Designing a minibinder against PyrR

The target is PyrR, the bifunctional pyr operon transcriptional regulator and uracil phosphoribosyltransferase, from Pseudomonadota.

Target sequence: MPGNPLPDAEQLLQALIEQMRPTVGPETGLIGIHTGGVWVAERLHQALGVKVPLAALDVSFYRDDYQSRGLHRDVQRSDISFEVEERDLVLVDDVLYTGRTIRAALNEIFDYGRPGRVQLAALIDRGGRQLPIAADFLGATAQLQPGQSVELTRDAEGRLKLVLHEEKP

Starting minibinder sequence: GLTLREKYAQLRRELEQLKFRVKMGLATEEDVEDFFRRVYEVDPILYDFLLPKKERFMKRLEKQRRRRQ

The two are predicted to dock like this:
């Protein structure tokens, strides 16, 4: 058999949109986690008619596994231009793994204020959770073997694709 | 001397301690300036990344000063 075929990212995005439609309103704050989470959040923002400007977070400095080389020049600025206080938020990530990225994002959000409800949307859950964190809206789950990873990519037209990688020995 | 990794770990710890002290009204503007000066000495890119947080700390200190009056 060929390698593990991942689900179609665009179909997963449509599934997320349908799950979120009853819950997300025009005043809901969407916050994408750089970089793939922002791509997903951009599409959700357009499809769900959210009026509040899309927000983004880069949490690389705050992760428990932060690299020893310092911040890379590719680090993206966080941008939350709306008032967080008492607002319902949906945090958006592309691939849910250990939960450590989500913990870092939550910590950062609460520095801006005390939100109302914070929910989590993820395109795909690859398993391997190390914290008690789950998505409220989820495209699909994937069962990965040790040494495998999943990456979300985007082409020039903005179409999303999930790519399976094998970890180097 | 500390390795770069150890310097970053120390800065993260100090940032959390500073955040707590600011929240509790136990920090001064000089405390914030001193910390961010050390951040810049370690990594100017990190300093730029954290600048919005510095600004939020200063705004909170100003609110705390006004409430005391």
């Amino acid at each position: 058999m060929p390698g593990n075929p991942l689900p179609d990212a665009e179909q997963l995005l449509q599934a997320l949109i349908e799950q979120m439609r009853p819950t997300v309103g025009p005043e809901t704050g969407l916050i994408g986690i750089h970089t793939g989470g922002v791509w997903v959040a951009e599409r959700l923002h357009q499809a769900l008619g959210v009026k509040v400007p899309l927000a983004a977070l880069d949490v690389s400095f705050y992760r428990d596994d932060y690299q020893s080389r310092g911040l890379h020049r590719d680090v993206q600025r966080s941008d939350i231009s709306f008032e967080v206080e008492e607002r319902d938020l949906v945090l958006v990530d592309d691939v849910l793994y250990t939960g450590r990225t989500i913990r870092a994002a939550l910590n950062e959000i609460f520095d801006y204020g005390r939100p109302g409800r914070v929910q989590l949307a993820a395109l795909i859950d690859r398993g391997g959770r190390q914290l008690p964190i789950a998505a409220d809206f989820l495209g699909a789950t994937a069962q990965l073997q040790p040494g495998q990873s999943v990456e979300l990519t985007r082409d020039a037209e903005g179409r999303l694709k999930l790519v399976l990688h094998e970890e180097k020995p | 001397g500390l390795t770069l990794r150890e310097k970053y770990a120390q800065l993260r710890r100090e940032l959390e301690q500073l955040k707590f002290r600011v929240k509790m009204g136990l920090a001064t503007e000089e405390d914030v300036e001193d910390f961010f000066r050390r951040v810049y000495e370690v990594d100017p890119i990190l300093y730029d990344f954290l600048l919005p947080k510095k600004e939020r700390f200063m705004k909170r200190l100003e609110k705390q000063r006004r409430r005391r009056q």

All structures and effects on binding described here come from calculation, not from experiment.

The first candidate carries R5E, in helix 1 of the binder, and the calculation is indifferent to it. The starting design has no reliably predicted placement on PyrR. With the charge reversed, Glu5 only grazes the target's Gln67 and Ser68, and the starting sequence remains the working design.

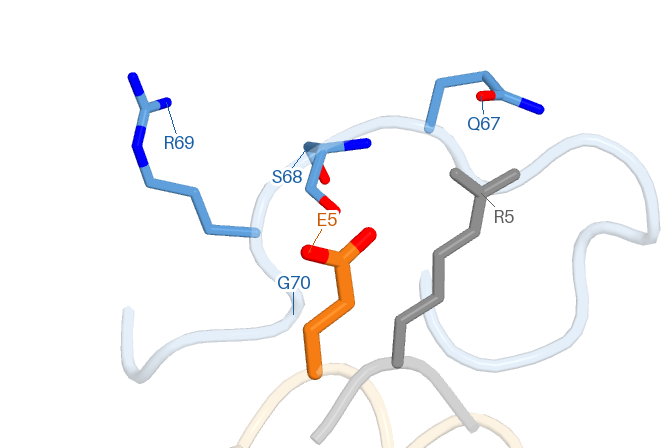
R5E near the target's Gln67, Ser68, Arg69 and Gly70, with the old side chain in gray, the new one in orange and target residues in blue. These views use one predicted model apiece and draw its polar contacts as dashes; the text goes by what most predictions agree on, which may be fewer bonds.

L46I, in helix 3, is neither favored nor disfavored. Ile46 rests against the target's Phe61 and Tyr66, a reasonable setting for a hydrophobic side chain, but exchanging leucine for its isomer brings no predicted gain. Leu46 stays.

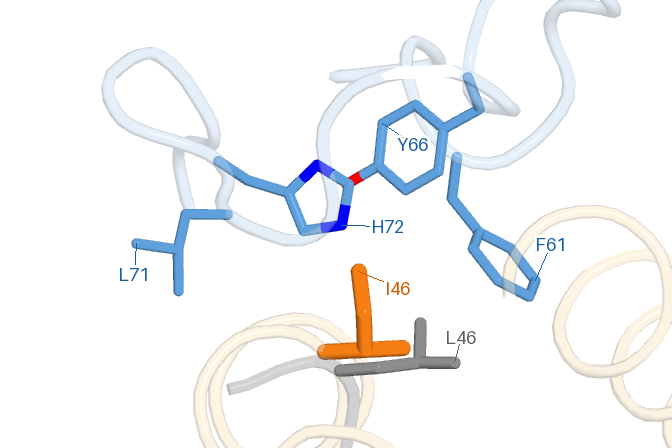
L46I with the target's Phe61, Tyr66, Leu71 and His72.

Next comes L15Y, in helix 1, which leaves the calculated standing about the same. The binder lacks a dependable placement with either residue, so there are no contacts to interpret, and the mutation is set aside.

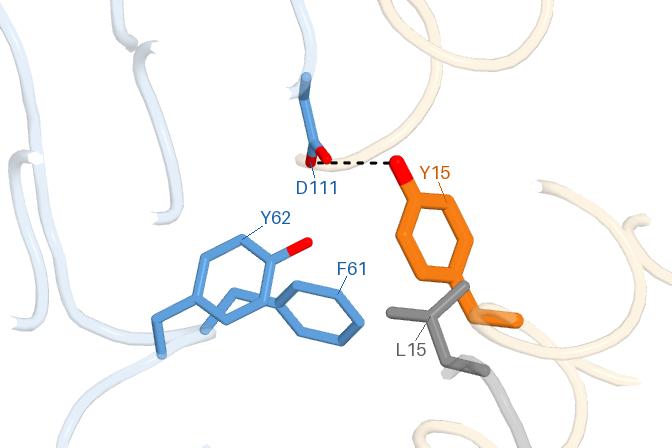
L15Y with the target's Phe61, Tyr62 and Asp111.

L15Y together with F49Y, in helix 3, is favored by the calculation. The binder now settles into a defined position. Its Tyr15 lies against the target's Phe61 and Asp111 and hydrogen bonds to Asp111. Its Tyr49 contacts the target's Asp58, Leu71, Val75 and Arg77, and hydrogen bonds to both the side chain and the backbone of Asp58. Since L15Y alone changed little, F49Y makes the difference in this background, probably because the added hydroxyl gives the ring a specific polar anchor. Both tyrosines enter the working design.

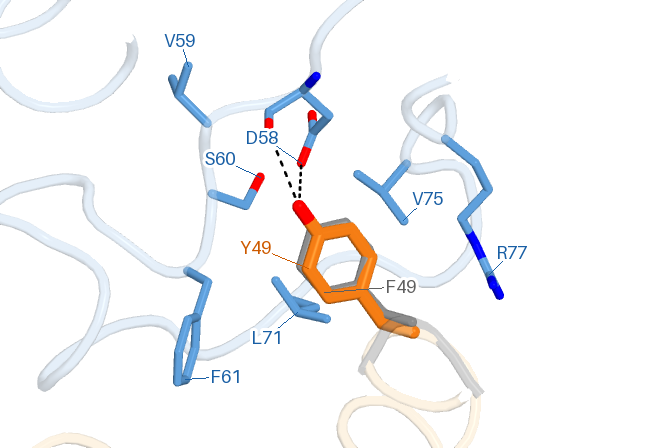
F49Y with the target's Asp58, Phe61, Leu71, Val75 and Arg77.

The calculation disfavors L4E combined with K53Y. The binder's Leu4 had no persistent contact with PyrR, whereas its Lys53, in helix 3, formed salt bridges with the target's Glu108 and Asp111. The candidate has no trustworthy placement and is dropped. Losing a positive charge beside these carboxylates is the likelier cause, although an effect of Glu4 cannot be excluded.

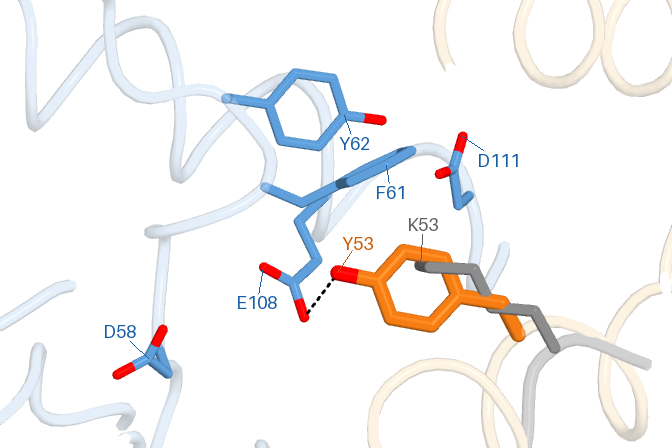
K53Y with the target's Phe61, Glu108 and Asp111.

I45T with Y49F, both in helix 3, is disfavored, and the model can no longer position the binder with confidence. Ile45 had only brushed the target's Leu71 and Arg73, while Phe49 lacks the hydroxyl that Tyr49 offered to the target's Asp58. This fits the idea of a polar anchor, though the smaller, more polar Thr45 may contribute. Neither mutation is kept.

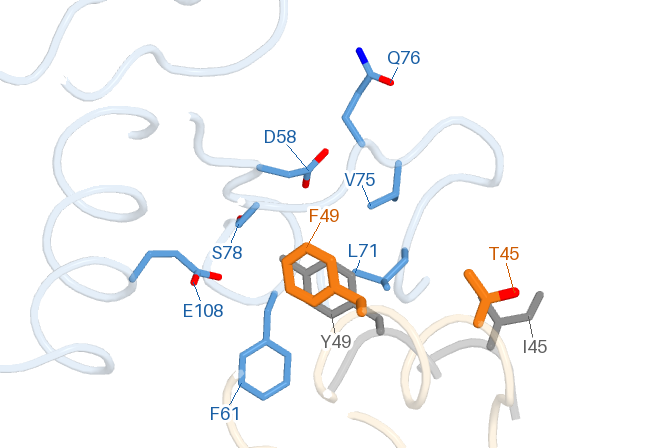
Y49F and I45T with target residues including Asp58, Phe61, Leu71 and Val75.

A candidate with Y8H in helix 1 and R56Y in helix 3 is favored by the calculation. The binder's Tyr8 lay against the target's Tyr66 and Gly70, with a backbone hydrogen bond to Tyr66. His8 keeps the packing and trades that bond for one to the backbone of Leu71, which it also touches. Tyr56 meets the target's Tyr112, as Arg56 did, but now offers an aromatic ring. Elsewhere, the binder's Arg5 reaches the target's Arg69, and its Tyr49 gains packing and a backbone hydrogen bond at the target's Phe61. The credit cannot be divided, and both mutations are carried forward.

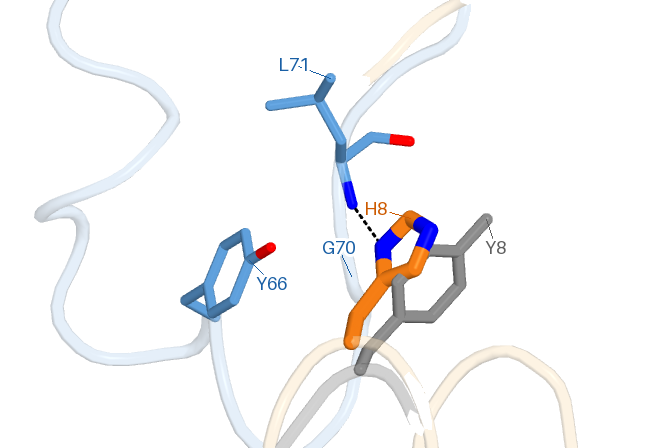
Y8H with the target's Tyr66, Gly70 and Leu71, the old binder laid onto the new pose.

Y15L paired with L50G is disfavored by the calculation. Leu15 still touches the target's Asp111 but loses the tyrosine's hydrogen bond and its contact with Phe61. In helix 3, Leu50 had also rested on Phe61, whereas Gly50 only skims the target's Phe61, Tyr62 and Asp111. The binder adopts a different pose, plausibly because both mutations strip cover from the same aromatic ring; glycine also tends to destabilize helices. The working design is unchanged.

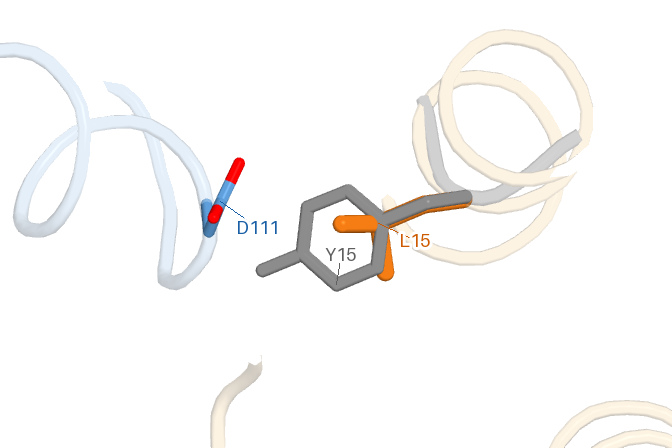
Y15L with the target's Asp111, the old binder laid onto the new pose.

The calculation strongly disfavors P52E with K53I, and no reliable complex emerges. The binder's Pro52 had leaned on the target's Arg77, and its Lys53 had touched Phe61 while pairing with Glu108 and Asp111. The mutations remove a positive charge and add a negative one near an acidic patch, which may explain the size of the loss. Both are discarded.

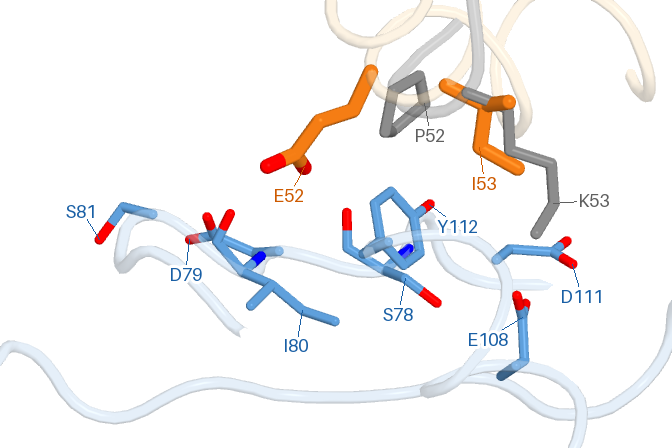
P52E and K53I with target residues including Glu108, Asp111 and Tyr112, the variant laid onto the earlier design's pose.

R5E, now made in the current working design, is disfavored. Arg5 had contacted the target's Arg69 and hydrogen bonded to the backbone of Ser68. Glu5 lies against Gln67 and Ser68 without that bond, and the binder's His8 loses its hold on the target's Gly70 and Leu71. New packing by the binder's Leu46, Pro52 and Lys53 does not compensate. The same mutation was neutral at the start, perhaps because there was then no settled interface to disturb. Arg5 stays.

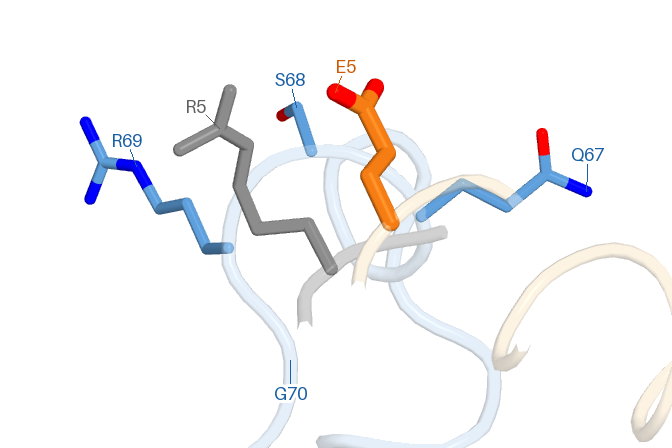
R5E with the target's Gln67, Ser68, Arg69 and Gly70.

D43Y plus K53E is strongly disfavored by the calculation, which leaves the binder's position unresolved. Asp43, in a binder loop, had formed a salt bridge with the target's Arg73, which tyrosine cannot replace. Glu53 would put a negative charge where lysine paired with the target's Glu108 and Asp111. The candidate is dropped. Tyrosine, isoleucine and glutamate at position 53 have all accompanied losses, suggesting a need for positive charge, though each came with a second mutation.

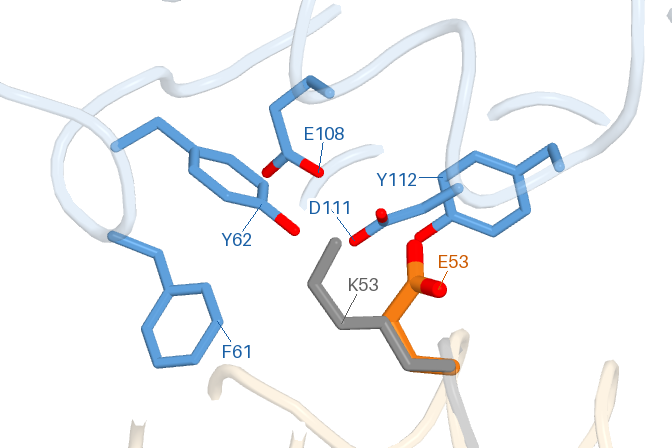
K53E with the target's Phe61, Glu108, Asp111 and Tyr112, the variant laid onto the earlier design's pose.

For L51H, in helix 3, the calculation shows no real preference. Leu51 touched the target's Arg77, while His51 has no lasting partner. The binder's Asp48 loses a backbone hydrogen bond to Arg77, and its Tyr49 loses the bond to the Asp58 side chain and the contact with Gln76. Meanwhile its Leu46 and Lys53 gain packing on the target's Phe61 and Tyr112, respectively. These shifts may offset one another, and Leu51 is retained.

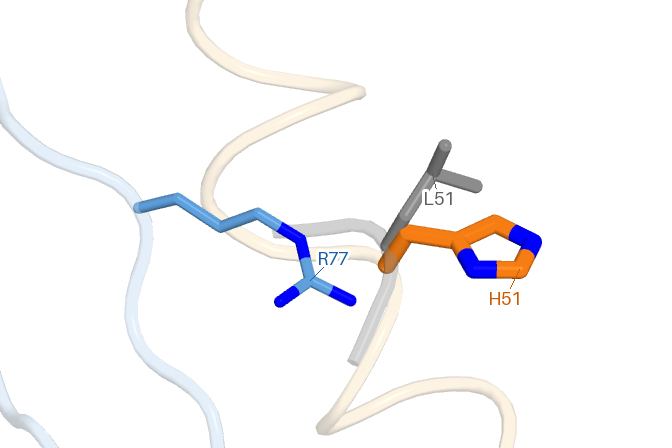
L51H with the target's Arg77.

The combination of R12F, in helix 1, and I45M is favored by the calculation. Arg12 lay among the target's Phe61, Tyr62 and Tyr66 and hydrogen bonded to the backbone of Phe61. Phe12 gives up that bond but keeps the aromatic neighbors and adds Gln67. Met45 touches the target's Leu71 as well as Arg73, which Ile45 already reached. The binder's Tyr49 also loses its bond to the Phe61 backbone, so better nonpolar packing seems to outweigh the lost hydrogen bonds. Both mutations join the working design, their separate shares unknown.

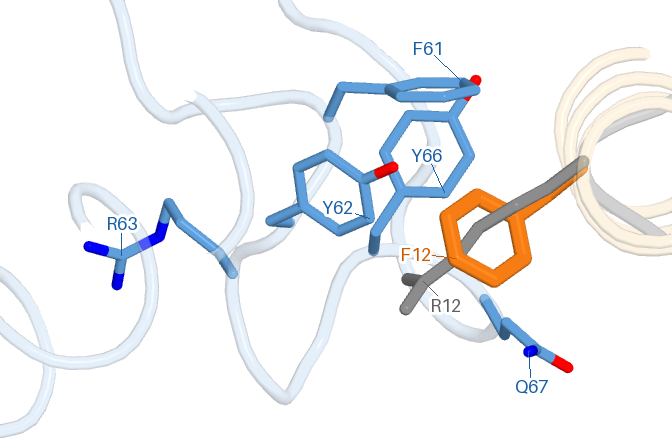
R12F with the target's Phe61, Tyr62, Tyr66 and Gln67.

F12R with Y49H is heavily disfavored and yields no credible placement. It removes the binder's Phe12 from the target's aromatic cluster, and Tyr49 from its site against Asp58, Leu71, Val75, Gln76 and Arg77. Earlier designs docked with Arg12, so suspicion falls more on His49, which may be too short to fill that site and reach Asp58. Neither mutation is adopted.

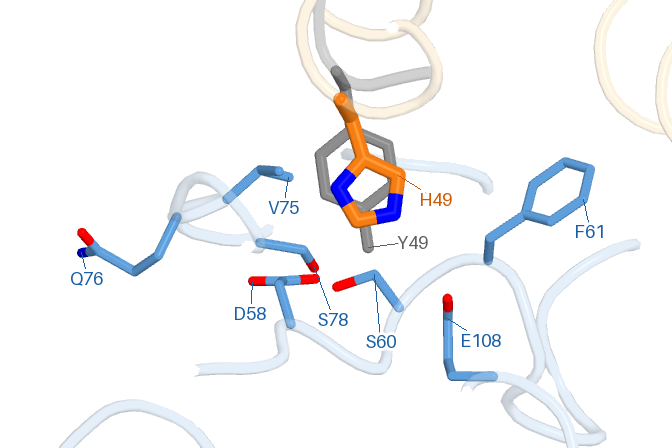
Y49H with the target's Asp58, Phe61, Val75 and Gln76.

The calculation favors E16I, in helix 1. Glu16 hydrogen bonded to the target's Tyr62, and Ile16 packs against that residue instead. The gain comes even though the binder's His8 loses its packing and hydrogen bond with the target's Leu71. A nonpolar side chain probably suits this aromatic surface better than a carboxylate, which is costly to take out of water. Ile16 becomes part of the working design.

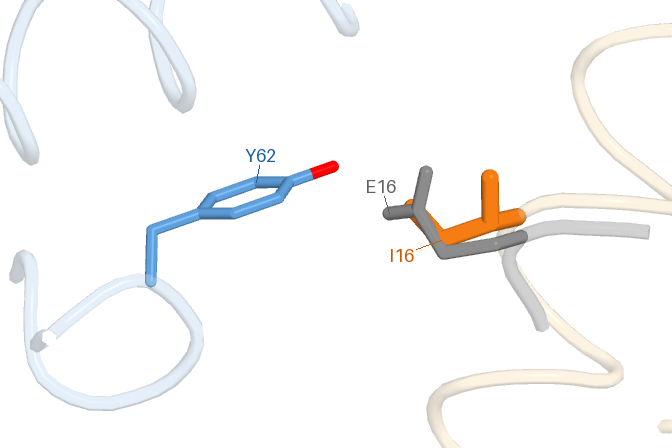
E16I with the target's Tyr62.

Y15L, on its own this time, is strongly disfavored by the calculation. Tyr15 had packed against the target's Phe61 and Asp111 and hydrogen bonded to Asp111; with leucine, the predicted complex becomes unreliable. The tyrosine is kept. It was not enough in the starting design, yet it matters greatly here, presumably because its ring and hydroxyl pay off only once the rest of the binder is in place.

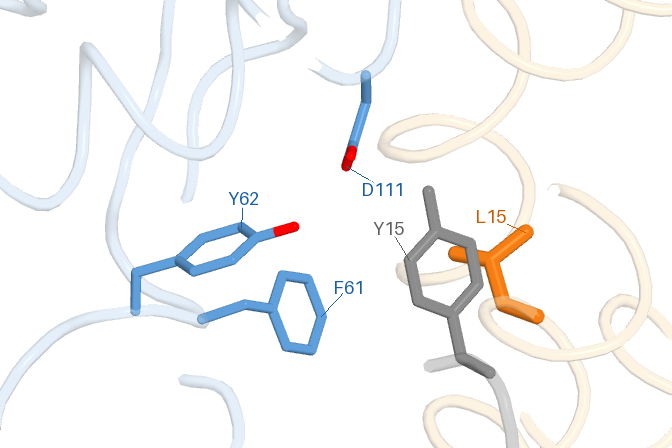
Y15L with the target's Phe61, Tyr62 and Asp111.

K19T, in helix 1, is sharply disfavored. Lys19 hydrogen bonded to the target's Tyr62 and formed a salt bridge with Asp111, whereas the short, uncharged Thr19 hardly reaches Asp111. The binder's Lys53 also comes away from the target's Phe61 and Tyr112. New contacts, from the binder's Leu46 to Phe61 and from its Tyr56 to the Tyr112 backbone, do not make up the loss. Lys19 stays, apparently needed for its reach and charge.

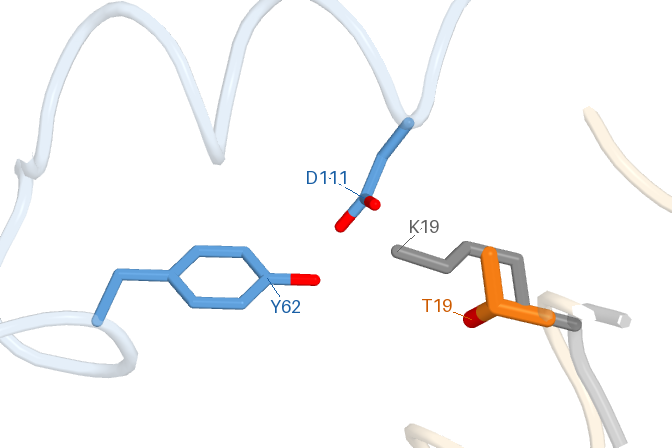
K19T with the target's Tyr62 and Asp111.

F12S together with Y49W is strongly disfavored by the calculation, and the binder again has no well-defined position. Ser12 is too small to cover the target's Phe61, Tyr62, Tyr66 and Gln67 as Phe12 did. Trp49 is bulkier than tyrosine and lacks the hydroxyl for the target's Asp58. Either could be responsible, and both are left behind.

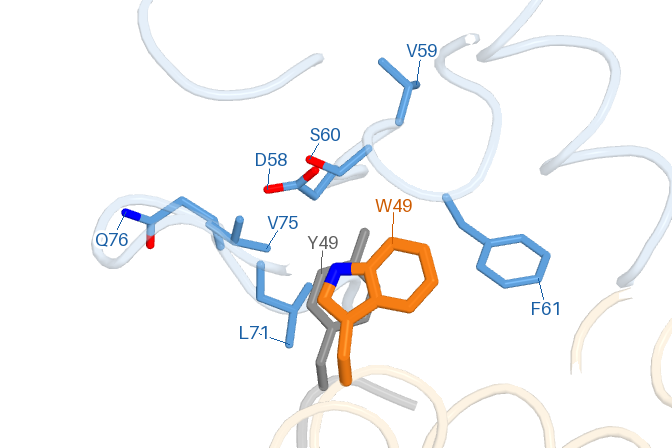
Y49W with the target's Asp58, Phe61, Leu71, Val75 and Gln76.

M45F, in helix 3, is favored by the calculation. Met45 lay against the target's Leu71 and Arg73, and Phe45 keeps these contacts while extending to Val75. A broad, rigid ring probably covers this largely nonpolar stretch of loop better than a flexible methionine. The mutation is carried forward.

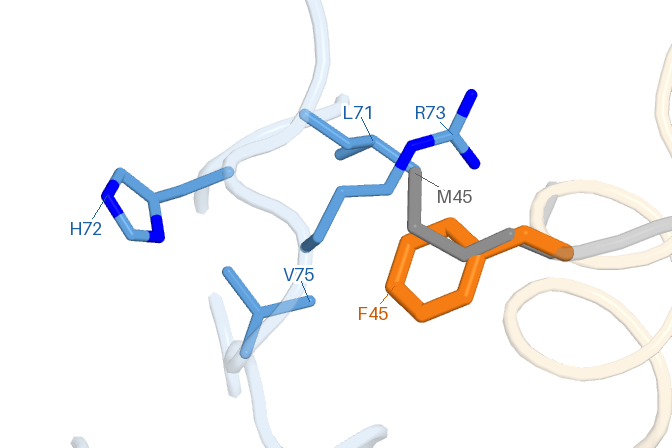
M45F with the target's Leu71, His72, Arg73 and Val75.

This candidate is the best overall. It carries Y8H, R12F, L15Y, E16I, I45F, F49Y and R56Y, is greatly favored over the starting design, and has a confidently predicted interface.

Final minibinder sequence: GLTLREKHAQLFREYIQLKFRVKMGLATEEDVEDFFRRVYEVDPFLYDYLLPKKEYFMKRLEKQRRRRQ

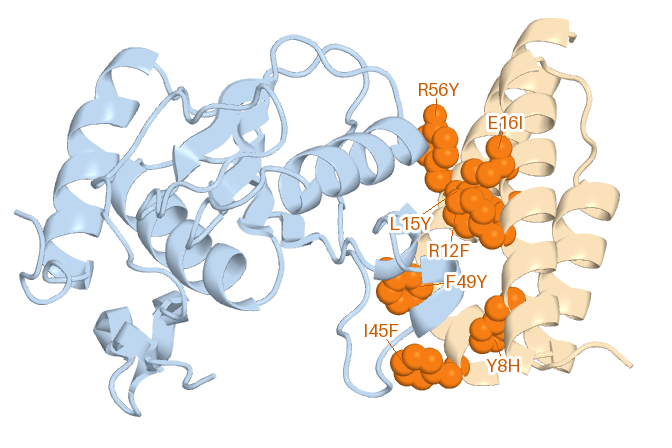
The final complex, with the target in pale blue, the binder in pale orange and the side chains that differ from the start as orange spheres.

Taken together, the predictions favor a binder whose helices 1 and 3 cover the target's aromatic cluster of Phe61, Tyr62 and Tyr66. Binder Phe12, Ile16 and Leu50 supply nonpolar surface there, and Phe45 does the same against the target's Leu71, Arg73 and Val75. Tyrosine is preferred at binder positions 15 and 49, where each ring packs on Phe61 and each side chain can bond to an aspartate, the target's Asp111 and Asp58 respectively. Binder Pro52 and Tyr56 lie against the target's Tyr112. His8 arrived together with Tyr56 but is not among the final contacts, so its own value is uncertain.

Around this core, the predictions favor complementary charges. Long, positive side chains suit the target's acidic patch, with binder Lys19 meeting Asp111 and Lys53 meeting Glu108 and Asp111. Binder Asp43 and Asp48 pair with the target's Arg73 and Arg77. Binder Lys63 pairs with the target's Glu83 and Lys23 bonds to the backbone of Phe110, although positions 23, 48 and 63 were never varied.

The clearest things to avoid, each shown by a single mutation, are leucine at binder position 15, threonine at 19 and, once the binder is docked, glutamate at 5. Paired mutations suggest, less directly, that the calculation also disfavors replacing Tyr49 with another aromatic residue, removing the positive charge at 53, or leaving very small side chains at 12 or 50.